Mutating a minibinder against bacterial ribosomal protein uS11

The target was uS11, a protein of the bacterial small ribosomal subunit, and the starting binder was an 87-residue miniprotein. All structures and effects described here were predicted by a structural model and, however plausible, have not been checked by experiment.

Target sequence: MKSKDKVKKKQAIPSFAIVSIVAGFNNTLITIAGSDGRVICRGSTGVVGFKGARRSTPYAASIAADKVGKDAYALGVREVAVKLKGPGQGRISAVKSLRSAGLKISSITDVTPIPHNGCRPRKRRRG

Starting binder: GEYLPIEMFIDKETGEVRVRIEFNGVVKEMDVEEAIEYLEEDLGLEYQANIIREALEEIEKYGKELLESRLDMMEYYQQVQEELANQ

Co-folded model of the target and the binder:
């Protein structure tokens, strides 16, 4: 019987990746994935040791993003598209930490829902 | 009207930062100054305009690097053509 070697080819880590930052009220989650959707690395403010409400702070987000960003850089990632979701205050702090870790930011997309009654256009008011 | 995707991206050909906003199913693409004005003046969305202001520095540095690299290559090609013409 022939030996069936299941050769698992080492997949190249792309130099371009997609970063998802989900900034909730209780945590900031950071995931870096290839354009094919395969996760390269991930982290969160909880994983780096922040607890309770401190997990949604800008400082906590910067620490989590710095770790994840440096891990991705070491794996070969150089350019990222960033997707921001959620109302948490650490979104931009996380982006700044990713750039400081050496990643080039080529796009930033925000998809946070707009509060209906909290945003009243100055030109249009309903009677 | 309750969901407003806002995308800032670099035009790789020019190095300029562009903004794409979808509002009520209509997609508009504009430069950063136009996007900030649209969000604040037309839509009253100061928080979203401030996101663009805060994020601009993080993204535009790469756009400037791309433009500078393209200009350096153009200068290099011009120098090579001049050297070839002088032979």
């Amino acid at each position: 019987m022939k030996s069936k070697d299941k050769v698992k080819k080492k997949q190249a880590i792309p130099s371009f990746a997609i970063v998802s930052i989900v900034a909730g009220f209780n945590n900031t989650l950071i995931t870096i994935a290839g354009s094919d959707g395969r996760v390269i690395c991930r982290g969160s403010t909880g994983v780096v040791g922040f607890k309770g409400a401190r997990r949604s702070t800008p400082y906590a987000a910067s620490i989590a993003a710095d770790k994840v960003g440096k891990d991705a850089y070491a794996l070969g990632v150089r350019e990222v598209a960033v997707k921001l979701k959620g109302p948490g205050q650490g979104r931009i702090s996380a982006v700044k930490s990713l750039r400081s870790a050496g990643l080039k930011i080529s796009s930033i997309t925000d998809v946070t829902p707009i509060p209906h009654n909290g945003c009243r256009p100055r030109k249009r008011r309903r009677g | 009207g309750e969901y407003l995707p806002i995308e800032m991206f670099i035009d790789k050909e020019t190095g300029e930062v562009r903004v794409r906003i979808e509002f009520n199913g209509v997609v508009k693409e504009m430069d950063v100054e136009e996007a900030i004005e649209y969000l604040e003046e037309d839509l009253g969305l100061e928080y979203q305009a401030n996101i663009i202001r805060e994020a601009l520095e993080e993204i535009e540095k790469y756009g400037k690097e791309l433009l500078e690299s393209r200009l350096d290559m153009m200068e290099y090609y011009q120098q090579v053509q001049e050297e070839l013409a002088n032979q």

The binder's first strand lay alongside a target strand, with I6, M8 and I10 making backbone hydrogen bonds to target D110, I108 and S106. Binder residues E2 to L4 followed the target loop at P113 and I114. The binder's second helix rested on the target helix running from R91 to R99 and reached across to target E79 and K104. Each variant was compared with the parent sequence, meaning the best design up to that point.

Variant 1. E65L replaced a glutamate in the binder's second helix that formed a salt bridge with target K104. The mutation was expected to hurt badly, and the model could no longer place the binder with confidence. Leucine cannot pair with a lysine's charge, so the lost bridge was the likely cause.

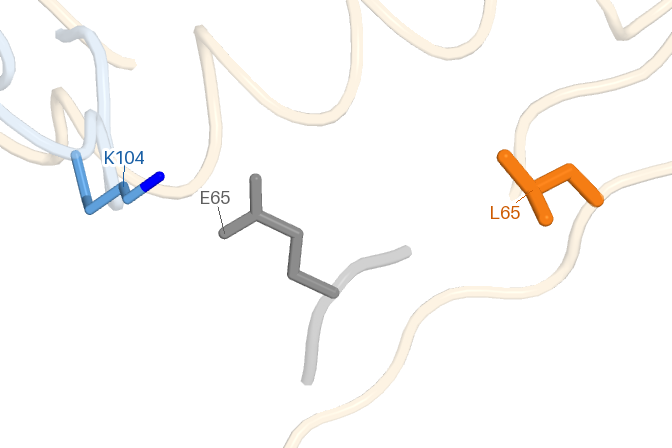
E65L beside target K104, with the old side chain gray, the new one orange and target residues blue. Throughout, dashed lines are the polar contacts of just the one model drawn; the text follows the consensus of the predictions, so the two can differ.

Variant 2. Y62W changed a tyrosine that hydrogen-bonded to target E79 and lay against K104, I105 and S106. This was expected to hurt, and no reliable binding arrangement emerged. Tryptophan is aromatic too, but it is bulkier and lacks the hydroxyl, so it probably could not reproduce both the fit and the hydrogen bond.

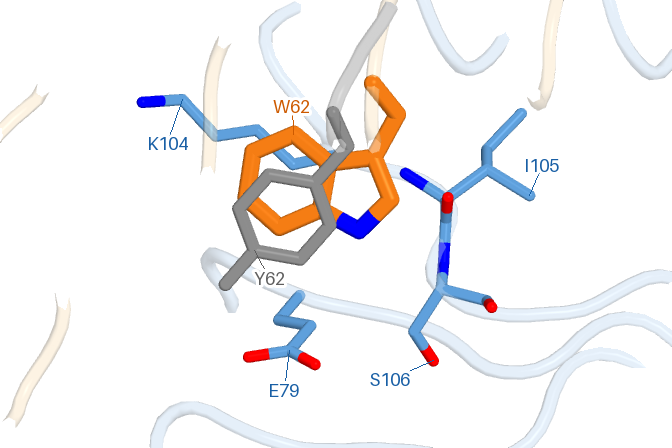
Y62W with target E79, K104, I105 and S106.

Variant 3. G44H and A55R came together. The loop glycine had grazed target R120, P121 and R122, while the helical alanine lightly touched target I92 and I108. The pair was expected to hurt and left the binder's position uncertain. Histidine may have strained the loop, or arginine may have suited its nonpolar surroundings poorly; the effects could not be separated.

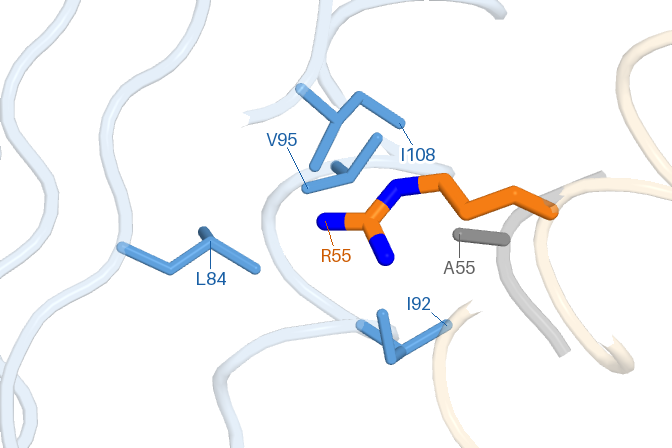
A55R near target L84, I92, V95 and I108.

Variant 4. E2H altered a residue whose backbone hydrogen-bonded to that of target I114. Histidine was expected to hurt, with no dependable model of the complex. A backbone bond does not explain a side-chain preference, though a negative charge may be useful near the target's arginine-rich tail.

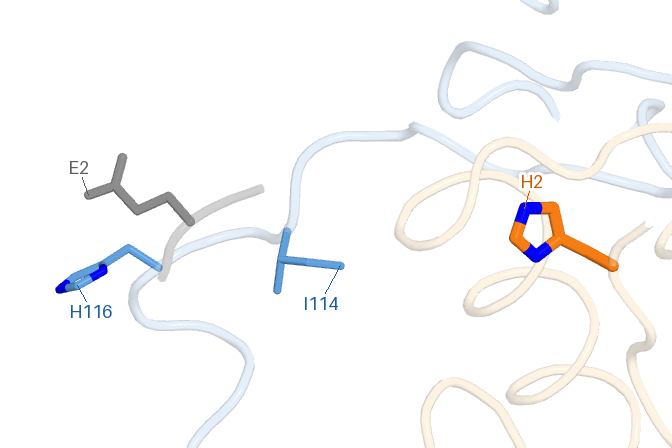
E2H near target I114 and H116.

Variant 5. F9A removed a ring on the binder's first strand that rested against target S107. The loss was expected to hurt, and the docking became uncertain. Alanine covers less surface and favors strands less than phenylalanine does, either of which could have weakened the pairing.

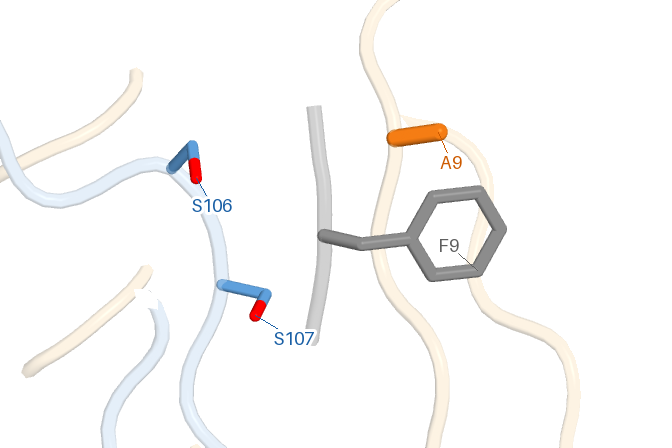
F9A beside target S106 and S107.

Variant 6. M8V changed the strand residue whose backbone paired with target I108. It was expected to help and became the parent sequence. The backbone bond remained, while binder K61 stopped leaning on target R99. Valine branches at its beta carbon and favors extended backbones, so it may have steadied the strand without needing a new contact.

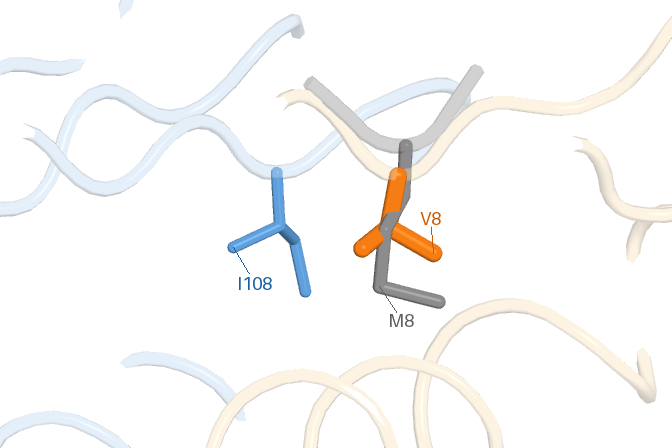
M8V opposite target I108.

Variant 7. L4V shortened a loop leucine that sat against target I114. Here the swap to valine was expected to hurt. The new residue still touched I114, so the contacts offered no clear explanation, although leucine's longer reach may have covered that nonpolar side chain better.

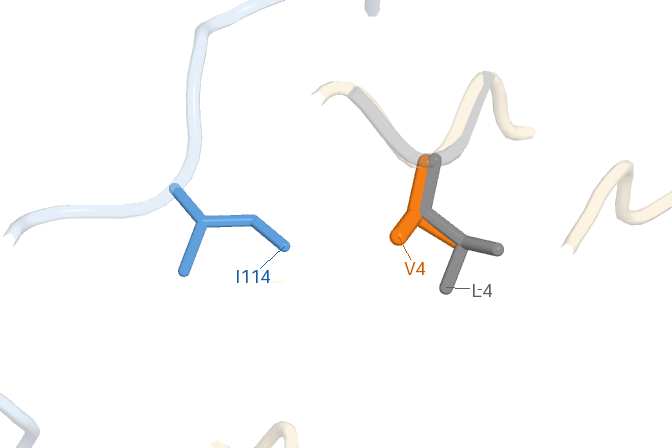
L4V next to target I114.

Variant 8. E2D and E40D each shortened a binder glutamate. E2 had side-by-side contact and a backbone bond with target I114, whereas E40, in the first helix, had no lasting contact with the target. Little change was expected, and the parent sequence stayed. D2 retained only the backbone bond, and D40 remained out of contact. Keeping both negative charges may have made the pair tolerable.

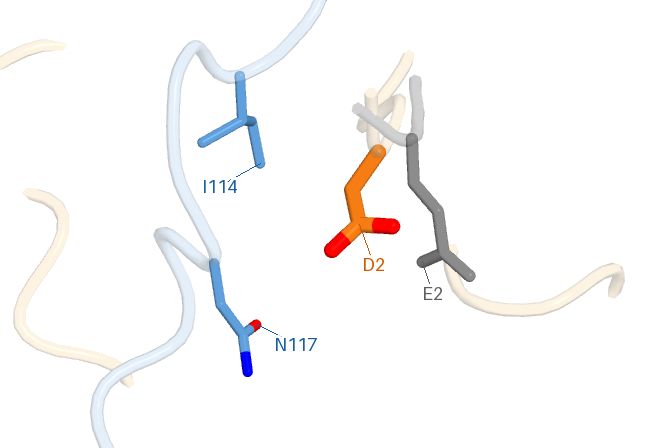
E2D near target I114 and N117.

Variant 9. A55V enlarged the helical alanine, which in this parent lay against target I108. This small addition was expected to hurt severely, and the model found no convincing placement. Valine's branch sits close to the backbone, where it suits helices poorly and, unlike a flexible arginine, cannot bend away from a tight contact.

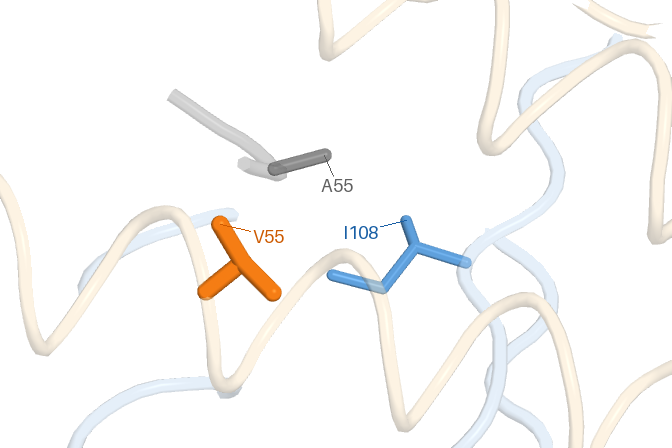
A55V facing target I108.

Variant 10. Y3F and L4A trimmed neighboring binder residues: Y3 had touched target V111 and P113, and L4 had touched I114. Together they were expected to hurt greatly, leaving no trustworthy complex. Shortening L4 further fitted the result of variant 7, but the missing tyrosine hydroxyl could also have contributed.

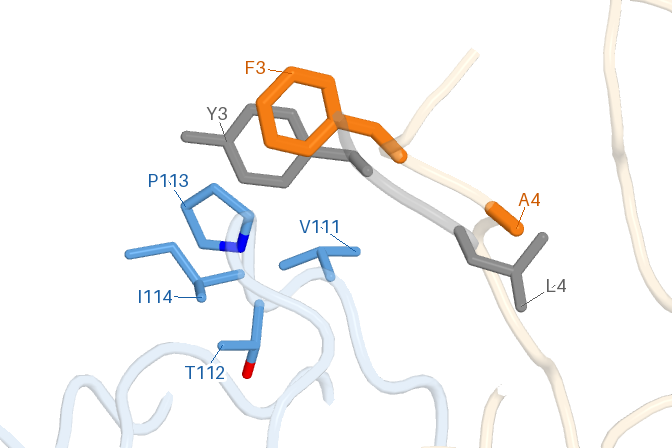
Y3F and L4A along target V111, T112, P113 and I114.

Variant 11. E58K reversed the charge of a helical residue that lay against target V95 and K96 and formed a salt bridge with R99. The reversal was expected to hurt a great deal, and the binder had no well-defined position. A lysine beside both K96 and R99 would probably have replaced attraction with repulsion.

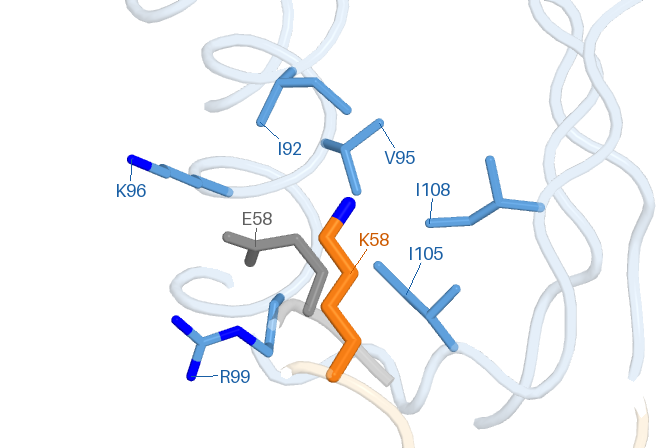
E58K among target V95, K96, R99 and their neighbors.

Variant 12. G44Y and I59K changed a loop glycine with no consistent target contact and a helical isoleucine nestled against target I105, S107 and I108. The combination was expected to hurt heavily, and no reliable pose was obtained. Burying a lysine among nonpolar groups is costly, but replacing the flexible glycine with a large ring may also have mattered.

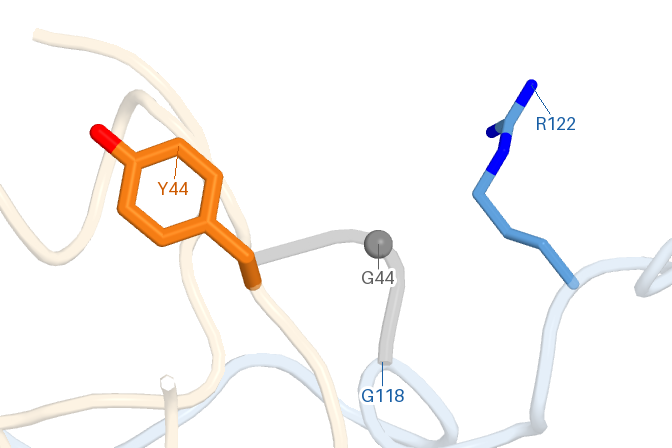
G44Y near target G118 and R122.

Variant 13. I6T put a polar side chain on the strand residue whose backbone bonded to target D110. It was expected to make little difference and was not carried forward. The backbone bond persisted, probably because threonine shares isoleucine's beta branch and its preference for strands.

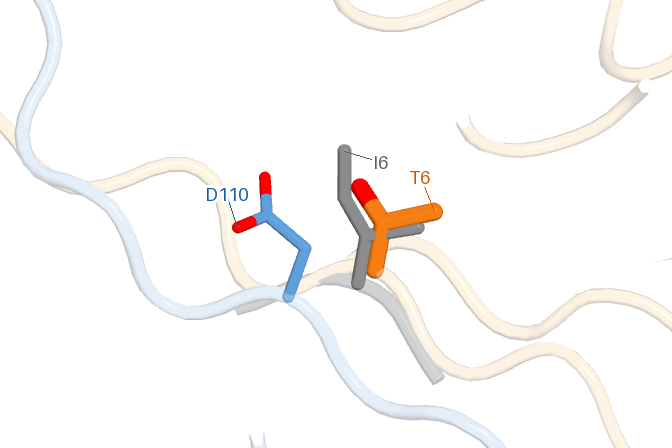
I6T opposite target D110.

Variant 14. E2Q and E58P removed negative charges from the binder, one beside target I114 and the other at V95, K96 and R99. The two were jointly expected to hurt. Q2 kept its backbone bond, but P58 only brushed V95, K96, R99 and I105. Elsewhere, binder E57 took up a salt bridge with R99 and I51 met target R91. Proline may have distorted the helix and left the patch poorly covered, though E2Q could have shared the blame.

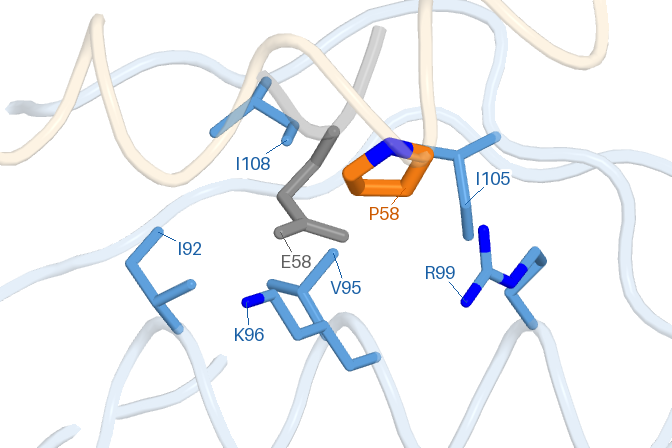
E58P among target V95, K96, R99, I105 and their neighbors.

Variant 15. K61E reversed a binder lysine whose positive charge sat close to target R99. This was expected to help, and the variant became the parent sequence, now carrying M8V and K61E. E61 formed a salt bridge with R99, so the gain probably came from turning a repulsion into an attraction.

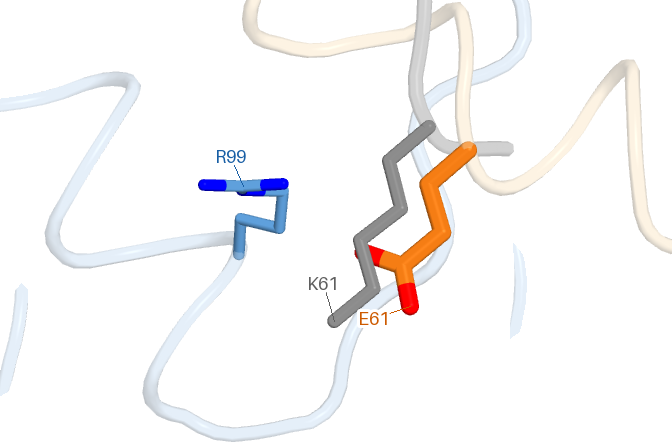
K61E beside target R99.

Variant 16. E2F and F9Q replaced the glutamate whose backbone bonded to target I114 and the ring that rested on target S107. The double mutation was expected to hurt. F2 kept the bond and added contact with target H116, and Q9 still touched S107, so the contacts did not explain the decline. Losing either the charge or the ring would have been consistent with variants 4 and 5.

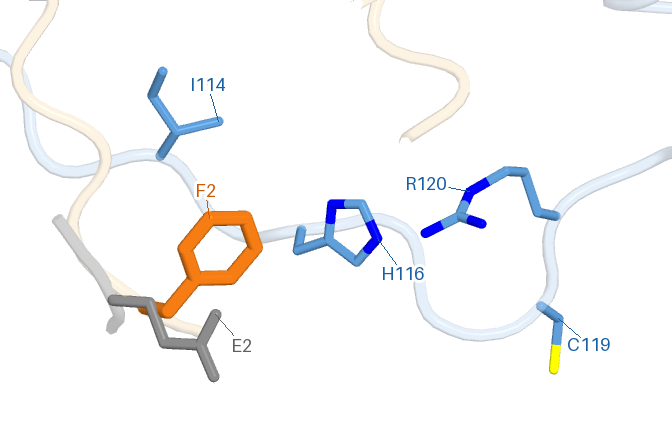
E2F near target I114, H116, C119 and R120.

Variant 17. E61W exchanged the glutamate paired with target R99 for a large aromatic residue. The exchange was expected to hurt. Tryptophan can stack against arginine, but W61 made no persistent target contact, suggesting that this position contributed through complementary charge.

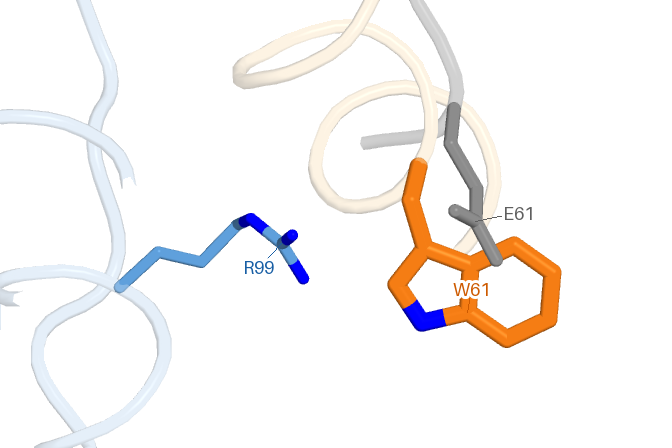
E61W near target R99.

Variant 18. I6V took a methyl group from the strand residue paired with target D110. The expected effect was neutral, so the parent sequence was kept. The backbone bond held, and binder F23 gained contact with target C119. As with threonine, a beta-branched side chain appeared to be sufficient here.

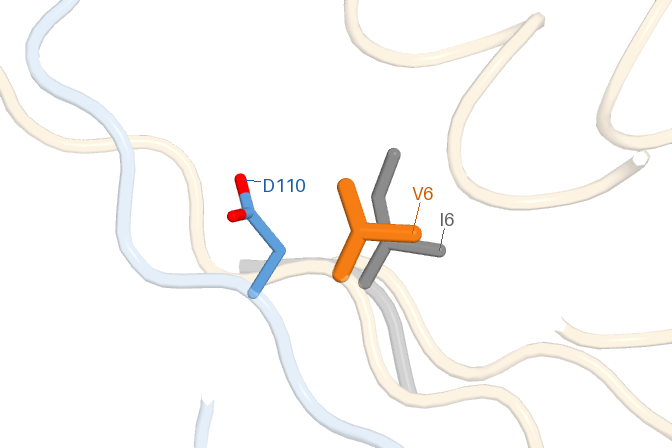
I6V opposite target D110.

Variant 19. I51F and E58I both altered the second helix. I51 had touched target D110, and E58 had lain against V95 and K96 while pairing with R99. The combination was expected to help and became the parent sequence. F51 spread across target L84, I108, T109 and D110. I58 kept V95 and K96, reached I108, and had a hydrogen bond to R99 involving backbone in place of the salt bridge. Binder D42 also gained a salt bridge with target R126. Broader nonpolar contact probably outweighed the lost charge, especially with E61 available to R99, but neither mutation was tested alone.

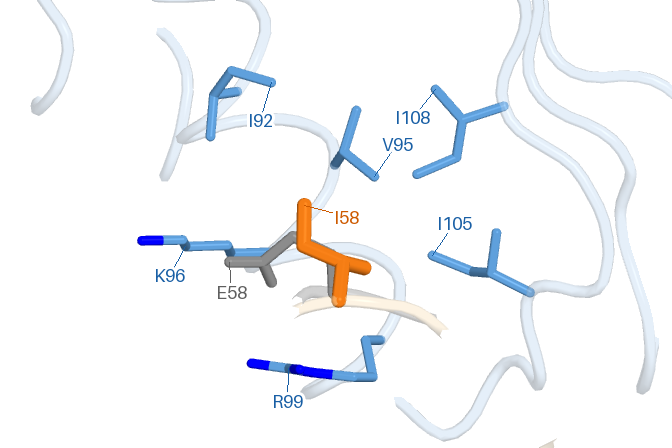
E58I among target I92, V95, K96, R99, I105 and I108.

The best design overall was variant 19, which carried M8V, I51F, E58I and K61E. It was predicted to be much better than the starting binder, and its interface was modelled with confidence.

Final binder: GEYLPIEVFIDKETGEVRVRIEFNGVVKEMDVEEAIEYLEEDLGLEYQANFIREALEIIEEYGKELLESRLDMMEYYQQVQEELANQ

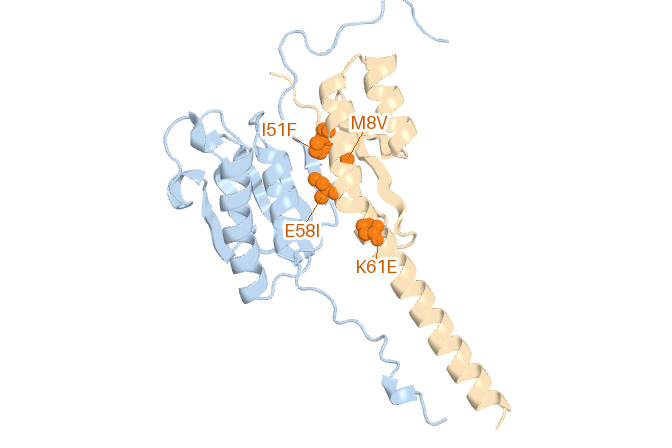
The whole final complex, with the target pale blue, the binder pale orange and side chains that differ from the start shown as orange spheres.

The predictions favored a binder that paired a strand with target S106 to D110 through positions 6, 8 and 10. Valine was preferred to methionine at 8, any of isoleucine, valine or threonine served at 6, and phenylalanine was best left at 9. In the preceding loop, they favored an acidic residue at 2 and leucine at 4 against target I114, with Y3 retained beside P113.

On the binder's second helix, the predictions favored nonpolar coverage of target L84, V95, I105 and I108: F51 and I58 as a pair, a small alanine at 55, and probably isoleucine at 59. Around that patch they favored matched polar partners, with E61 for target R99, Y62 for target E79 and E65 for target K104. The changes to avoid were lysine at 58 or 61, valine at 55, tryptophan at 61 or 62, a shorter side chain at 4 and loss of the charge at 65. Proline at 58, arginine at 55, lysine at 59 and replacements for G44 also looked unfavorable, though each was seen only alongside another mutation.